Designing a nanobody against a winged helix-turn-helix protein

The target was a winged helix-turn-helix domain-containing protein from Methanobrevibacter, possibly a single domain of a longer chain. The site considered here spanned an acidic helical stretch and a neighboring surface of helices, strands and loops.

Target sequence: MLFDIPLCTIIEDEEISDEELEKLLDELEDLTDEKQDMEIISLLSRSKKRLEVLESLKNENKIPSVISKDINDSSHHISKYLKTLKESGLVVCLNENDKRYRYYSITPKGTKYLNIVKNKK

Starting nanobody: QVQLVETGGGLVQPGGSLRLSCAASGFRFRPRERGWARQVPGKGLEWVSYIDNKGDTNYQDSVKGRFTISRDNAKSTVYLQMNSLKPEDTAVYYCATEENELLSSRWKFSWGQGTQVTVSS

In silico complex, binder last:
């Protein structure tokens, strides 16, 4: 693995410049992006229902009962799908503290990956 | 906690311009995507634009060509230049920021408190 260089070895070099540290942080950020990209694509490719939830939210914020109707699935399953999509950054809950009605919105990240997975034919 | 403060909203006539600013502080990790969403009266929250850490931008179709997102990382600030404003652009505009932990699938999405934009004769 080209990216298995231990950070502690680099950090102990007192002569590392701020520019060199910033470059290393950029490389770690790119590695983090690649890891997240693969995990999200895998999640959405393995789960037609989670993809359908994102599609249901593409143009409109919805409460779980409306999503349940859109994709013809139980509210229990919808809650599970929303939890994993939220943990992956693909949706957000707009009113987390309001227990009566929890509106969900697709995020820009969610739209990006929805398009990627759908456009891969 | 990340603190996001929007400024630059107000009342403007159709065809006018406004420039929104969002200053950020309190990041634990380097911010990734930053963007703007708006709450249109009688409708839900919709994403307007976002910009990633590499400078790549995305726009909702209805604002493309009229709005320009940009960022100034030295000031931790993101901007939305809004030109050729229309009455349908009337909304509360929210700044949003995604923050990722390096080498992790964890992330956090943070919102500002919003700034009102009103386009009216």
């Amino acid at each position: 693995m080209l990216f298995d260089i231990p950070l502690c070895t680099i950090i102990e070099d007192e002569e590392i410049s701020d520019e060199e540290l910033e470059k290393l942080l950029d490389e770690l950020e790119d590695l983090t992006d690649e890891k997240q990209d693969m995990e999200i694509i895998s999640l959405l490719s393995r789960s037609k229902k989670r993809l359908e939830v994102l599609e249901s939210l593409k143009n409109e914020n919805k409460i779980p009962s409306v999503i349940s109707k859109d994709i013809n699935d139980s509210s229990h399953h919808i809650s599970k799908y929303l939890k994993t999509l939220k943990e992956s950054g693909l949706v957000v809950c707009l009113n987390e503290n309001d227990k009566r009605y929890r509106y969900y919105s697709i995020t820009p990240k969610g739209t990006k990956y929805l398009n990627i997975v759908k456009n891969k034919k | 906690q990340v603190q996001l403060v929007e400024t630059g909203g107000g009342l403007v006539q159709p065809g006018g311009s406004l420039r929104l600013s969002c200053a950020a502080s309190g990041f634990r990790f380097r911010p990734r995507e930053r963007g703007w969403a708006r709450q249109v009266p009688g409708k839900g929250l919709e994403w307007v634009s976002y910009i990633d850490n590499k400078g790549d931008t995305n726009y909702q179709d209805s604002v493309k060509g009229r709005f320009t997102i940009s960022r100034d990382n030295a000031k931790s600030t993101v901007y939305l230049q809004m030109n050729s404003l229309k009455p349908e652009d009337t909304a509360v505009y929210y700044c949003a920021t995604e923050e990722n932990e390096l080498l992790s699938s964890r992330w956090k999405f943070s919102w500002g408190q919003g700034t009102q934009v009103t386009v009216s004769s």

Residues were numbered sequentially along each chain, without an antibody numbering scheme. All structures and outcomes came from computational prediction, and none was measured experimentally. Each variant was made from, and compared with, the best design so far, called the parent sequence. The starting nanobody could not be placed reliably on the target.

The first variant changed Glu98 to Leu and Phe109 to Asp in CDR3, the binder's third complementarity-determining loop, and scored about the same as the start. Asp109 formed a salt bridge with target Lys86 and rested against Val92, but also lay near target Glu96, whose like charge may have offset the attraction. Leu98 found no lasting contact. Neither substitution was kept.

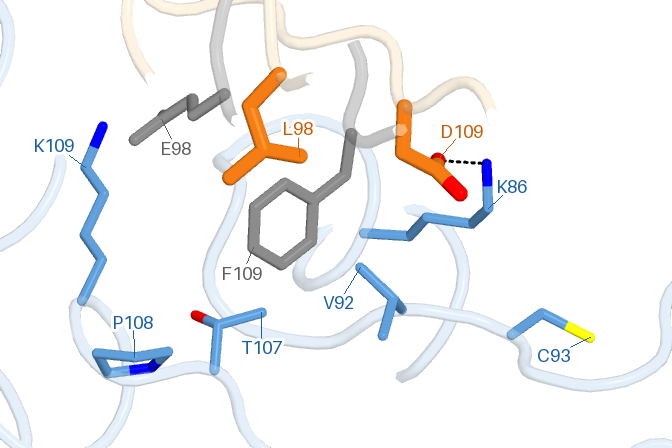
Phe109 to Asp and Glu98 to Leu near target Lys86, Val92 and Lys109, with old side chains gray, new ones orange and target residues blue. In every panel, a dashed line is a polar contact in that particular model; the discussion ignores those that don't recur across predictions.

Changing Arg30 to Pro in CDR1 and Leu103 to Val in CDR3 was computed to be unfavorable. Neither this variant nor its parent had a dependable binding position, so contacts could not explain the result.

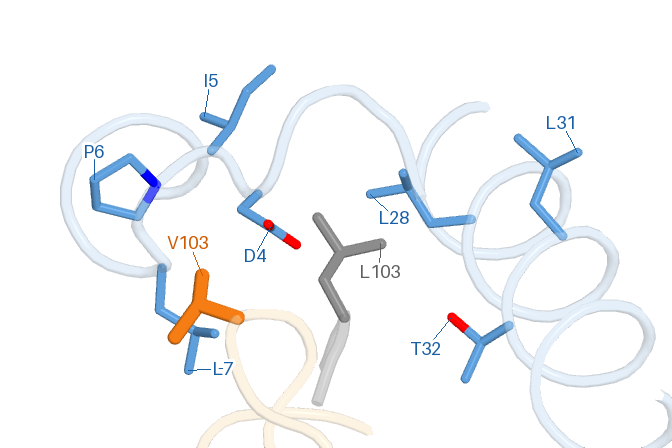
Leu103 to Val, with target Leu7, Leu28, Leu31 and Thr32.

Arg32 to Ser in CDR1, with Trp107 to Tyr in CDR3, was inferior by the score. The placement again remained too uncertain to interpret, and the start remained the parent sequence.

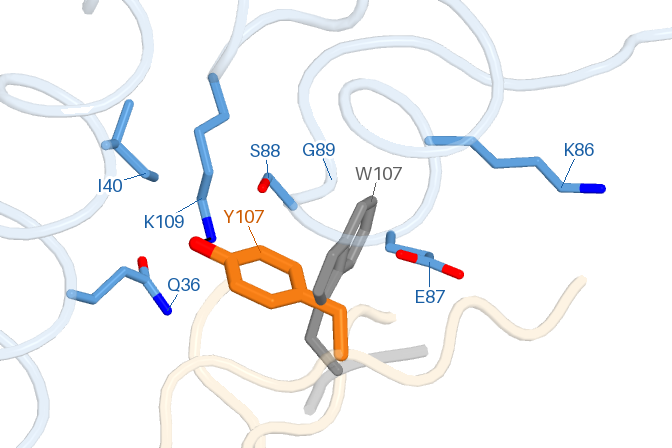
Trp107 to Tyr, with target Gln36, Glu87, Ser88 and Lys109.

With Pro31 to Arg in CDR1 and Asn53 to Lys in CDR2, the modelled interface improved greatly. The nanobody now took up a defined position. Arg31 lay against target Asp26 and formed salt bridges with Asp26, Glu29 and Asp30, while Lys53 paired with target Glu29, Asp30 and Asp33. Long, positive side chains probably anchored the binder to this acidic helix, although their separate shares were unknown. Both were carried forward.

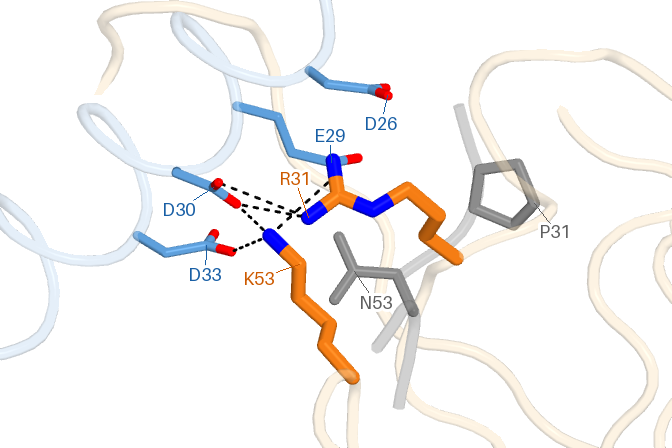
Pro31 to Arg and Asn53 to Lys, with target Asp26, Glu29, Asp30 and Asp33.

After Phe27 to Met and Arg32 to Lys, both in CDR1, the modelled interaction got weaker. Phe27 had leaned on target Glu22, whereas Met27 made no consistent contact. Arg32 had bridged to target Glu29 and Asp33, but Lys32 only grazed Glu29, suggesting that charge alone might not replace arginine's broad guanidinium group. Binder Arg28 gained salt bridges, yet the variant was discarded.

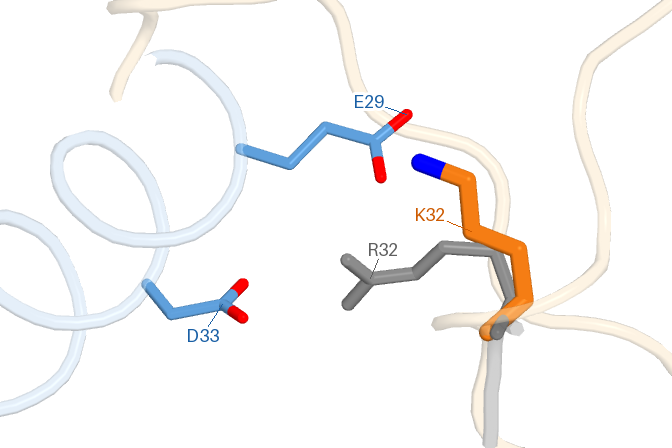
Arg32 to Lys, with target Glu29 and Asp33.

The next variant combined Arg30 to Asn in CDR1 with Leu102 to His in CDR3, and the modelled interface deteriorated sharply. In the parent sequence, Arg30 paired with target Asp26, and Leu102 nestled against target Leu28 and Glu29. The variant could no longer be placed reliably, perhaps through losing the charge, the hydrophobic packing or both.

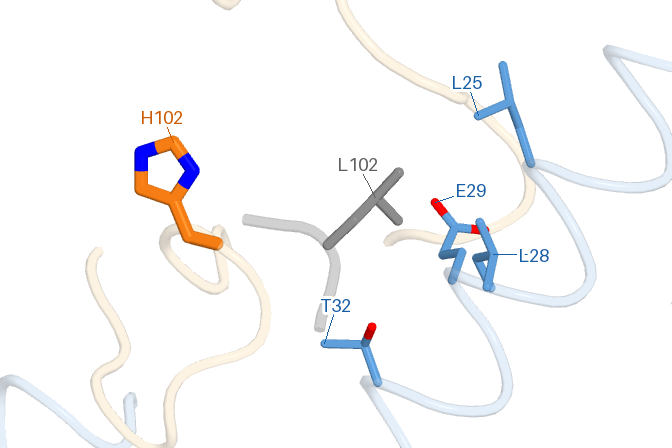
Leu102 to His, with the variant laid onto the parent's pose beside target Leu25, Leu28, Glu29 and Thr32.

Arg106 to Thr, alone in CDR3, left the modelled interface essentially unchanged. The arginine had only brushed target Gln36 and Glu87, so there was probably little to lose when threonine made no stable contact. The salt bridge from binder Glu98 to target Lys109 also disappeared. The parent sequence kept Arg106.

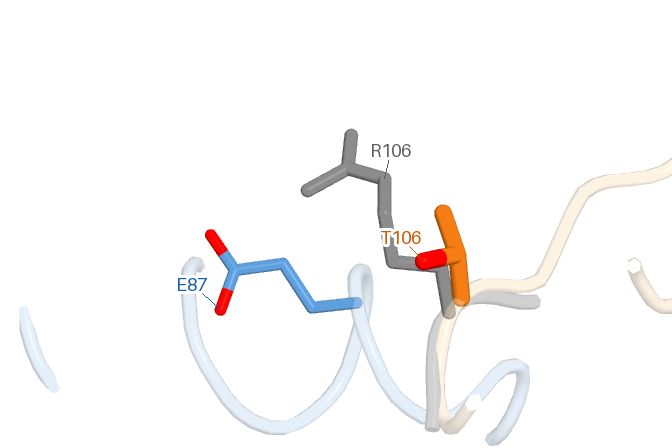
Arg106 to Thr, with target Glu87.

The single CDR1 substitution Arg31 to His was computed to be highly unfavorable. Arginine had engaged target Asp26, Glu29 and Asp30, and with histidine the whole binding position became uncertain. Being shorter and mostly uncharged at neutral pH, histidine was presumably a poor partner for these carboxylates.

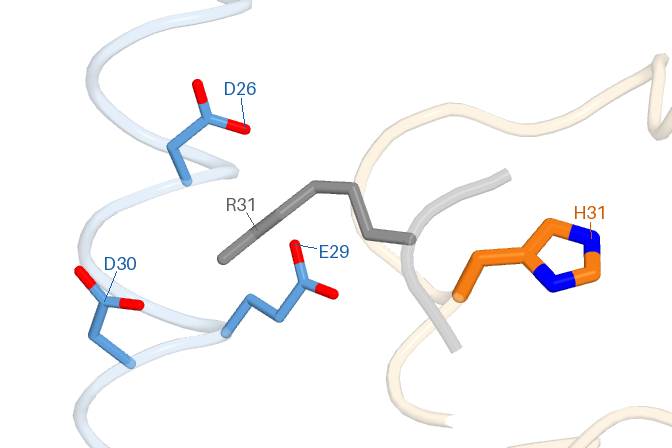
Arg31 to His, with target Asp26, Glu29 and Asp30.

Asn58 to Gln in CDR2, with Trp107 to Tyr in CDR3, made the modelled interaction stronger. Asn58 had made no lasting contact, but the longer glutamine lay against target Pro108 and hydrogen-bonded to its backbone. Tyr107 kept most of tryptophan's packing and its backbone bond to target Glu87, while adding a hydrogen bond to target Asp33. Binder Trp47 also gained one to target Ser105. Both substitutions were retained. Tyr107 had earlier appeared in an inferior variant with a different parent and partner, and neither comparison isolated its effect.

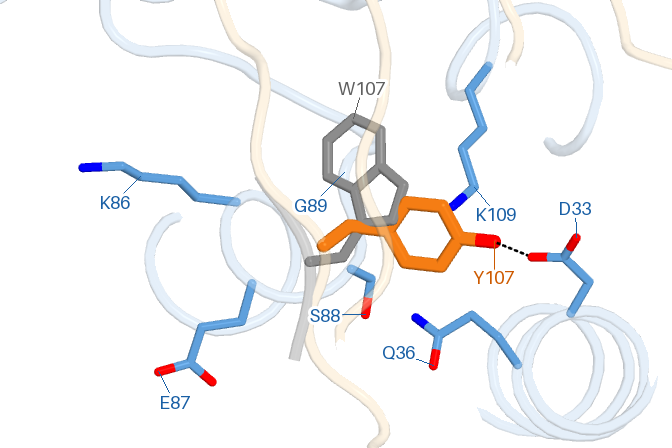
Trp107 to Tyr, with target Asp33, Gln36, Glu87, Ser88 and Lys109.

A variant carrying Arg30 to Tyr and Arg31 to Asn in CDR1 was far inferior by the score. Tyr30 rested on target Glu22 and Asp26 but could not replace the salt bridge to Asp26, and Asn31 held none of arginine's contacts. Binder Phe27 and Arg32 lost packing too, as though removing the charges had loosened the loop.

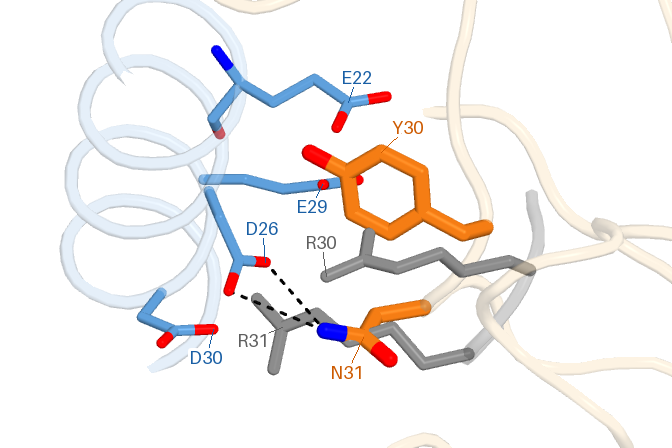
Arg30 to Tyr and Arg31 to Asn, with target Glu22, Asp26, Glu29 and Asp30.

When Arg31 to Thr was tried alone, the modelled interface deteriorated. The short, neutral side chain lost hold of target Asp26, Glu29 and Asp30, and binder Lys53 no longer paired with Glu29. Like the histidine result, this pointed to a need for reach and positive charge at binder position 31.

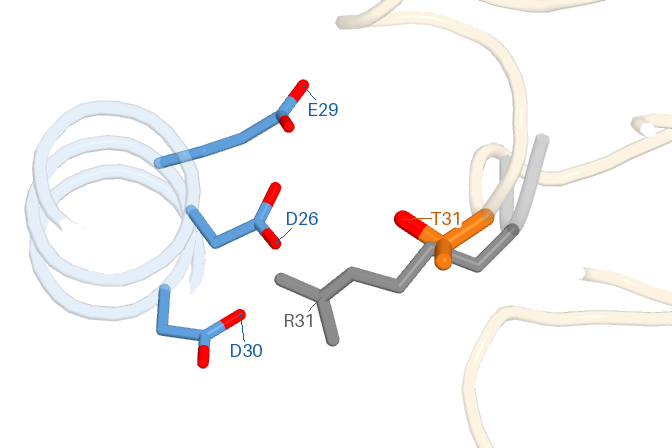
Arg31 to Thr, with target Asp26, Glu29 and Asp30.

Phe27 to Glu in CDR1 and Leu103 to His in CDR3 together made the modelled interaction much weaker. Phe27 had covered target Glu22 and Leu25, and the Leu103 backbone had hydrogen-bonded to target Thr32. Neither replacement stayed in contact, and binder Arg32 and Lys53 lost their bridges to target Glu29. Repulsion between Glu27 and the acidic helix was one plausible cause.

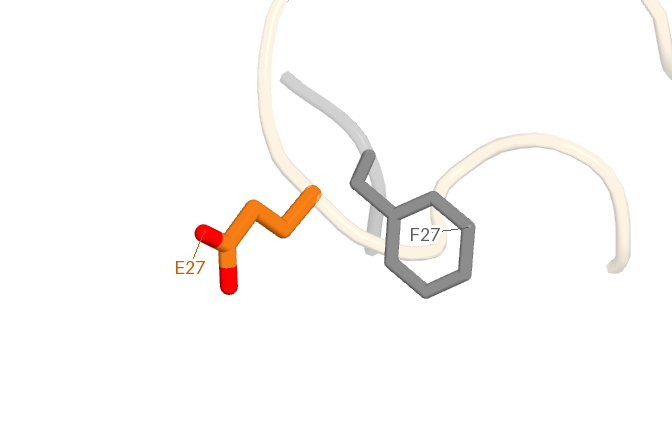
Phe27 to Glu, with the old binder laid onto the new pose and no target residue close enough to draw.

Asn100 to Val in CDR3 was computed to be favorable. Asparagine had sat against target Thr32 and hydrogen-bonded to Asp33, whereas valine only skimmed Glu29 and Thr32, so its own contacts did not explain the gain. The benefit may have been indirect: binder Leu102 now packed against target Thr32 and Tyr107 bonded to that residue's backbone, although binder Ser105 lost a hydrogen bond to target Glu39. Val100 joined the parent sequence.

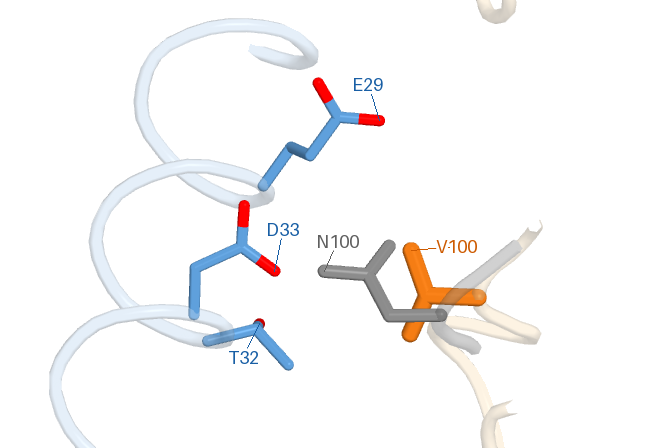
Asn100 to Val, with target Glu29, Thr32 and Asp33.

With Arg30 to Lys in CDR1 and Tyr50 to His in CDR2, the modelled interface deteriorated greatly. Lys30 kept the charge but lost the salt bridge to target Asp26, making only glancing contact there. His50 still lay against target Pro108, as tyrosine had, but binder Trp47 lost its bond to target Ser105, and Lys53 its bridge to target Glu29. Either substitution could have been responsible.

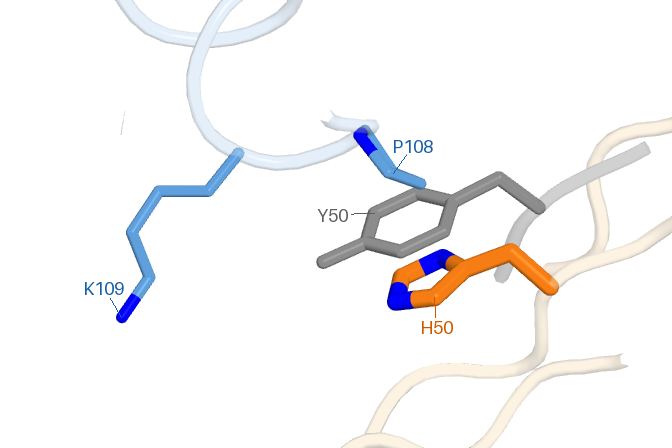
Tyr50 to His, with target Pro108 and Lys109.

The CDR3 pair Ser105 to Gly and Phe109 to Tyr was superior by the score. Binder position 105 touched the target only lightly before and after. Tyr109 preserved the ring's packing against target Gly89, Val92 and Thr107 and added a hydrogen bond to the Gly89 backbone. The new hydroxyl offered a likely explanation, though glycine's flexibility may have contributed. Both substitutions were kept.

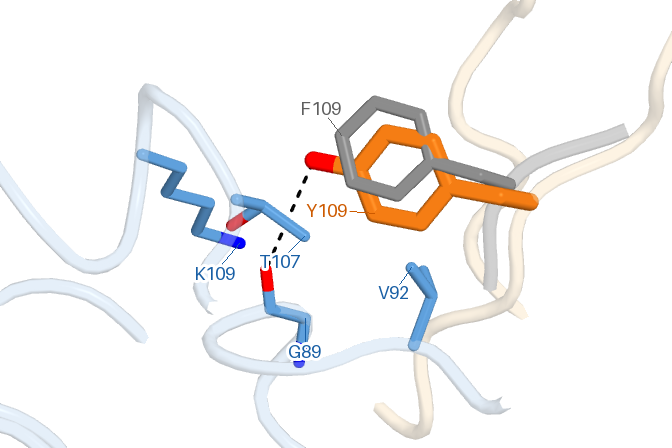
Phe109 to Tyr, with target Gly89, Val92, Thr107 and Lys109.

Arg32 to Asp, a charge reversal in CDR1, left the modelled interaction far weaker. The salt bridges to target Glu29 and Asp33 vanished, and Asp32 made no stable contact, probably because those same carboxylates repelled it. Nearby, binder Phe27 and Arg28 also lost contacts with the helix.

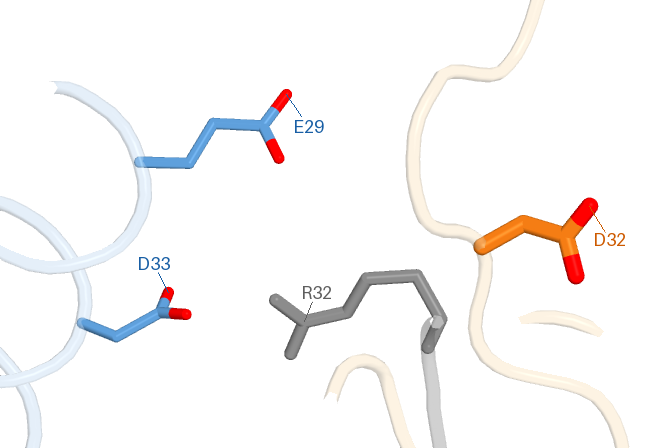
Arg32 to Asp, with target Glu29 and Asp33.

Combining Arg30 to Thr in CDR1 with Tyr50 to Glu in CDR2 was computed to be strongly unfavorable. Thr30 gave up the salt bridge to target Asp26, and Glu50 scarcely reached target Pro108, where the aromatic ring had rested. Binder Phe27 and Trp47 lost contacts as well. The costs of losing the charge and the ring could not be separated.

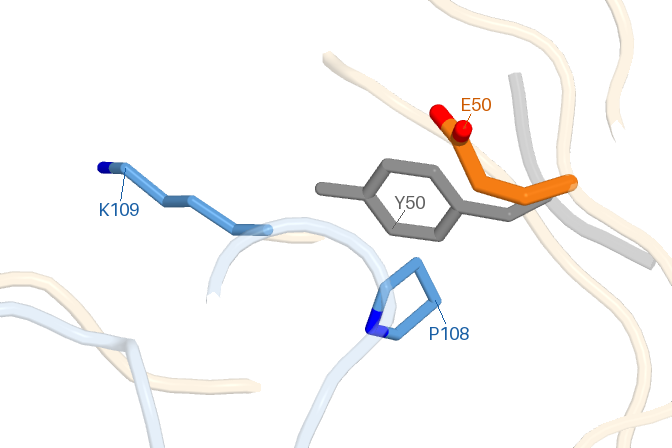
Tyr50 to Glu, with target Pro108 and Lys109.

Glu101 to Ile and Tyr107 to Glu, both in CDR3, gave a variant far inferior by the score. Binder position 101 merely brushed target Thr32 in either form. Glu107 gained a salt bridge to target Lys109 and a hydrogen bond to Gln36, but lost tyrosine's bonds to target Asp33 and Glu87, while binder Phe27 and Arg32 lost packing. The new contacts apparently did not compensate.

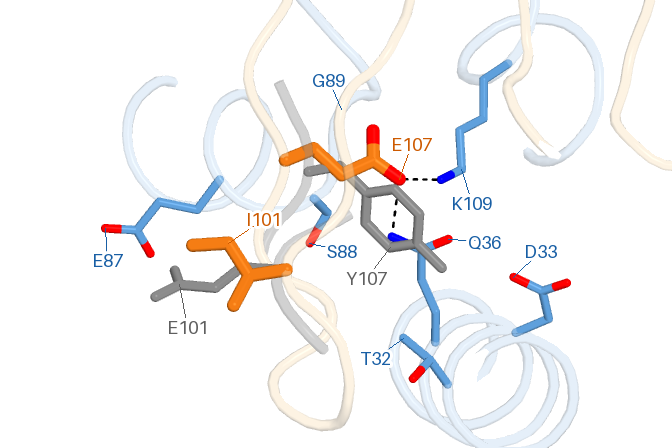
Tyr107 to Glu and Glu101 to Ile, with target Thr32, Asp33, Gln36, Glu87 and Lys109.

The best design overall therefore carried Pro31 to Arg, Asn53 to Lys, Asn58 to Gln, Asn100 to Val, Ser105 to Gly, Trp107 to Tyr and Phe109 to Tyr. It was far superior to the start by the score, and its interface was predicted with confidence.

Final nanobody: QVQLVETGGGLVQPGGSLRLSCAASGFRFRRRERGWARQVPGKGLEWVSYIDKKGDTQYQDSVKGRFTISRDNAKSTVYLQMNSLKPEDTAVYYCATEEVELLSGRYKYSWGQGTQVTVSS

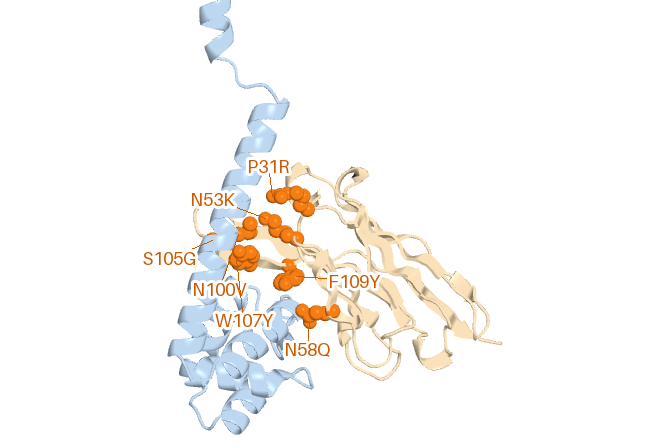
The whole final complex, with the target pale blue, the binder pale orange and side chains that differ from the start as orange spheres.

Above all, the predictions favored long, positive side chains facing target Asp26, Glu29, Asp30 and Asp33. Single substitutions supported binder Arg31 and Arg32 most directly, while Arg28, Arg30 and Lys53 completed the modelled network. Every variant replacing Arg30 fared worse, though each carried a second change. Binder Phe27 and Leu102 supplied nonpolar packing along the same helix, and valine was preferred to asparagine at position 100.

On the neighboring surface, the favored designs combined packing with hydrogen bonding: binder Trp47, Tyr50 and Gln58 around target Pro108, Tyr107 between target Asp33 and Glu87, and Tyr109 against target Gly89, Val92 and Thr107. These preferences rested on modelled contacts and paired substitutions, so they were less certain. The predictions argued against shorter, neutral residues at binder position 31 and an acidic one at 32. More tentatively, they disfavored glutamate in place of the rings at 27, 50 and 107, and lysine as a stand-in for arginine at 30 or 32.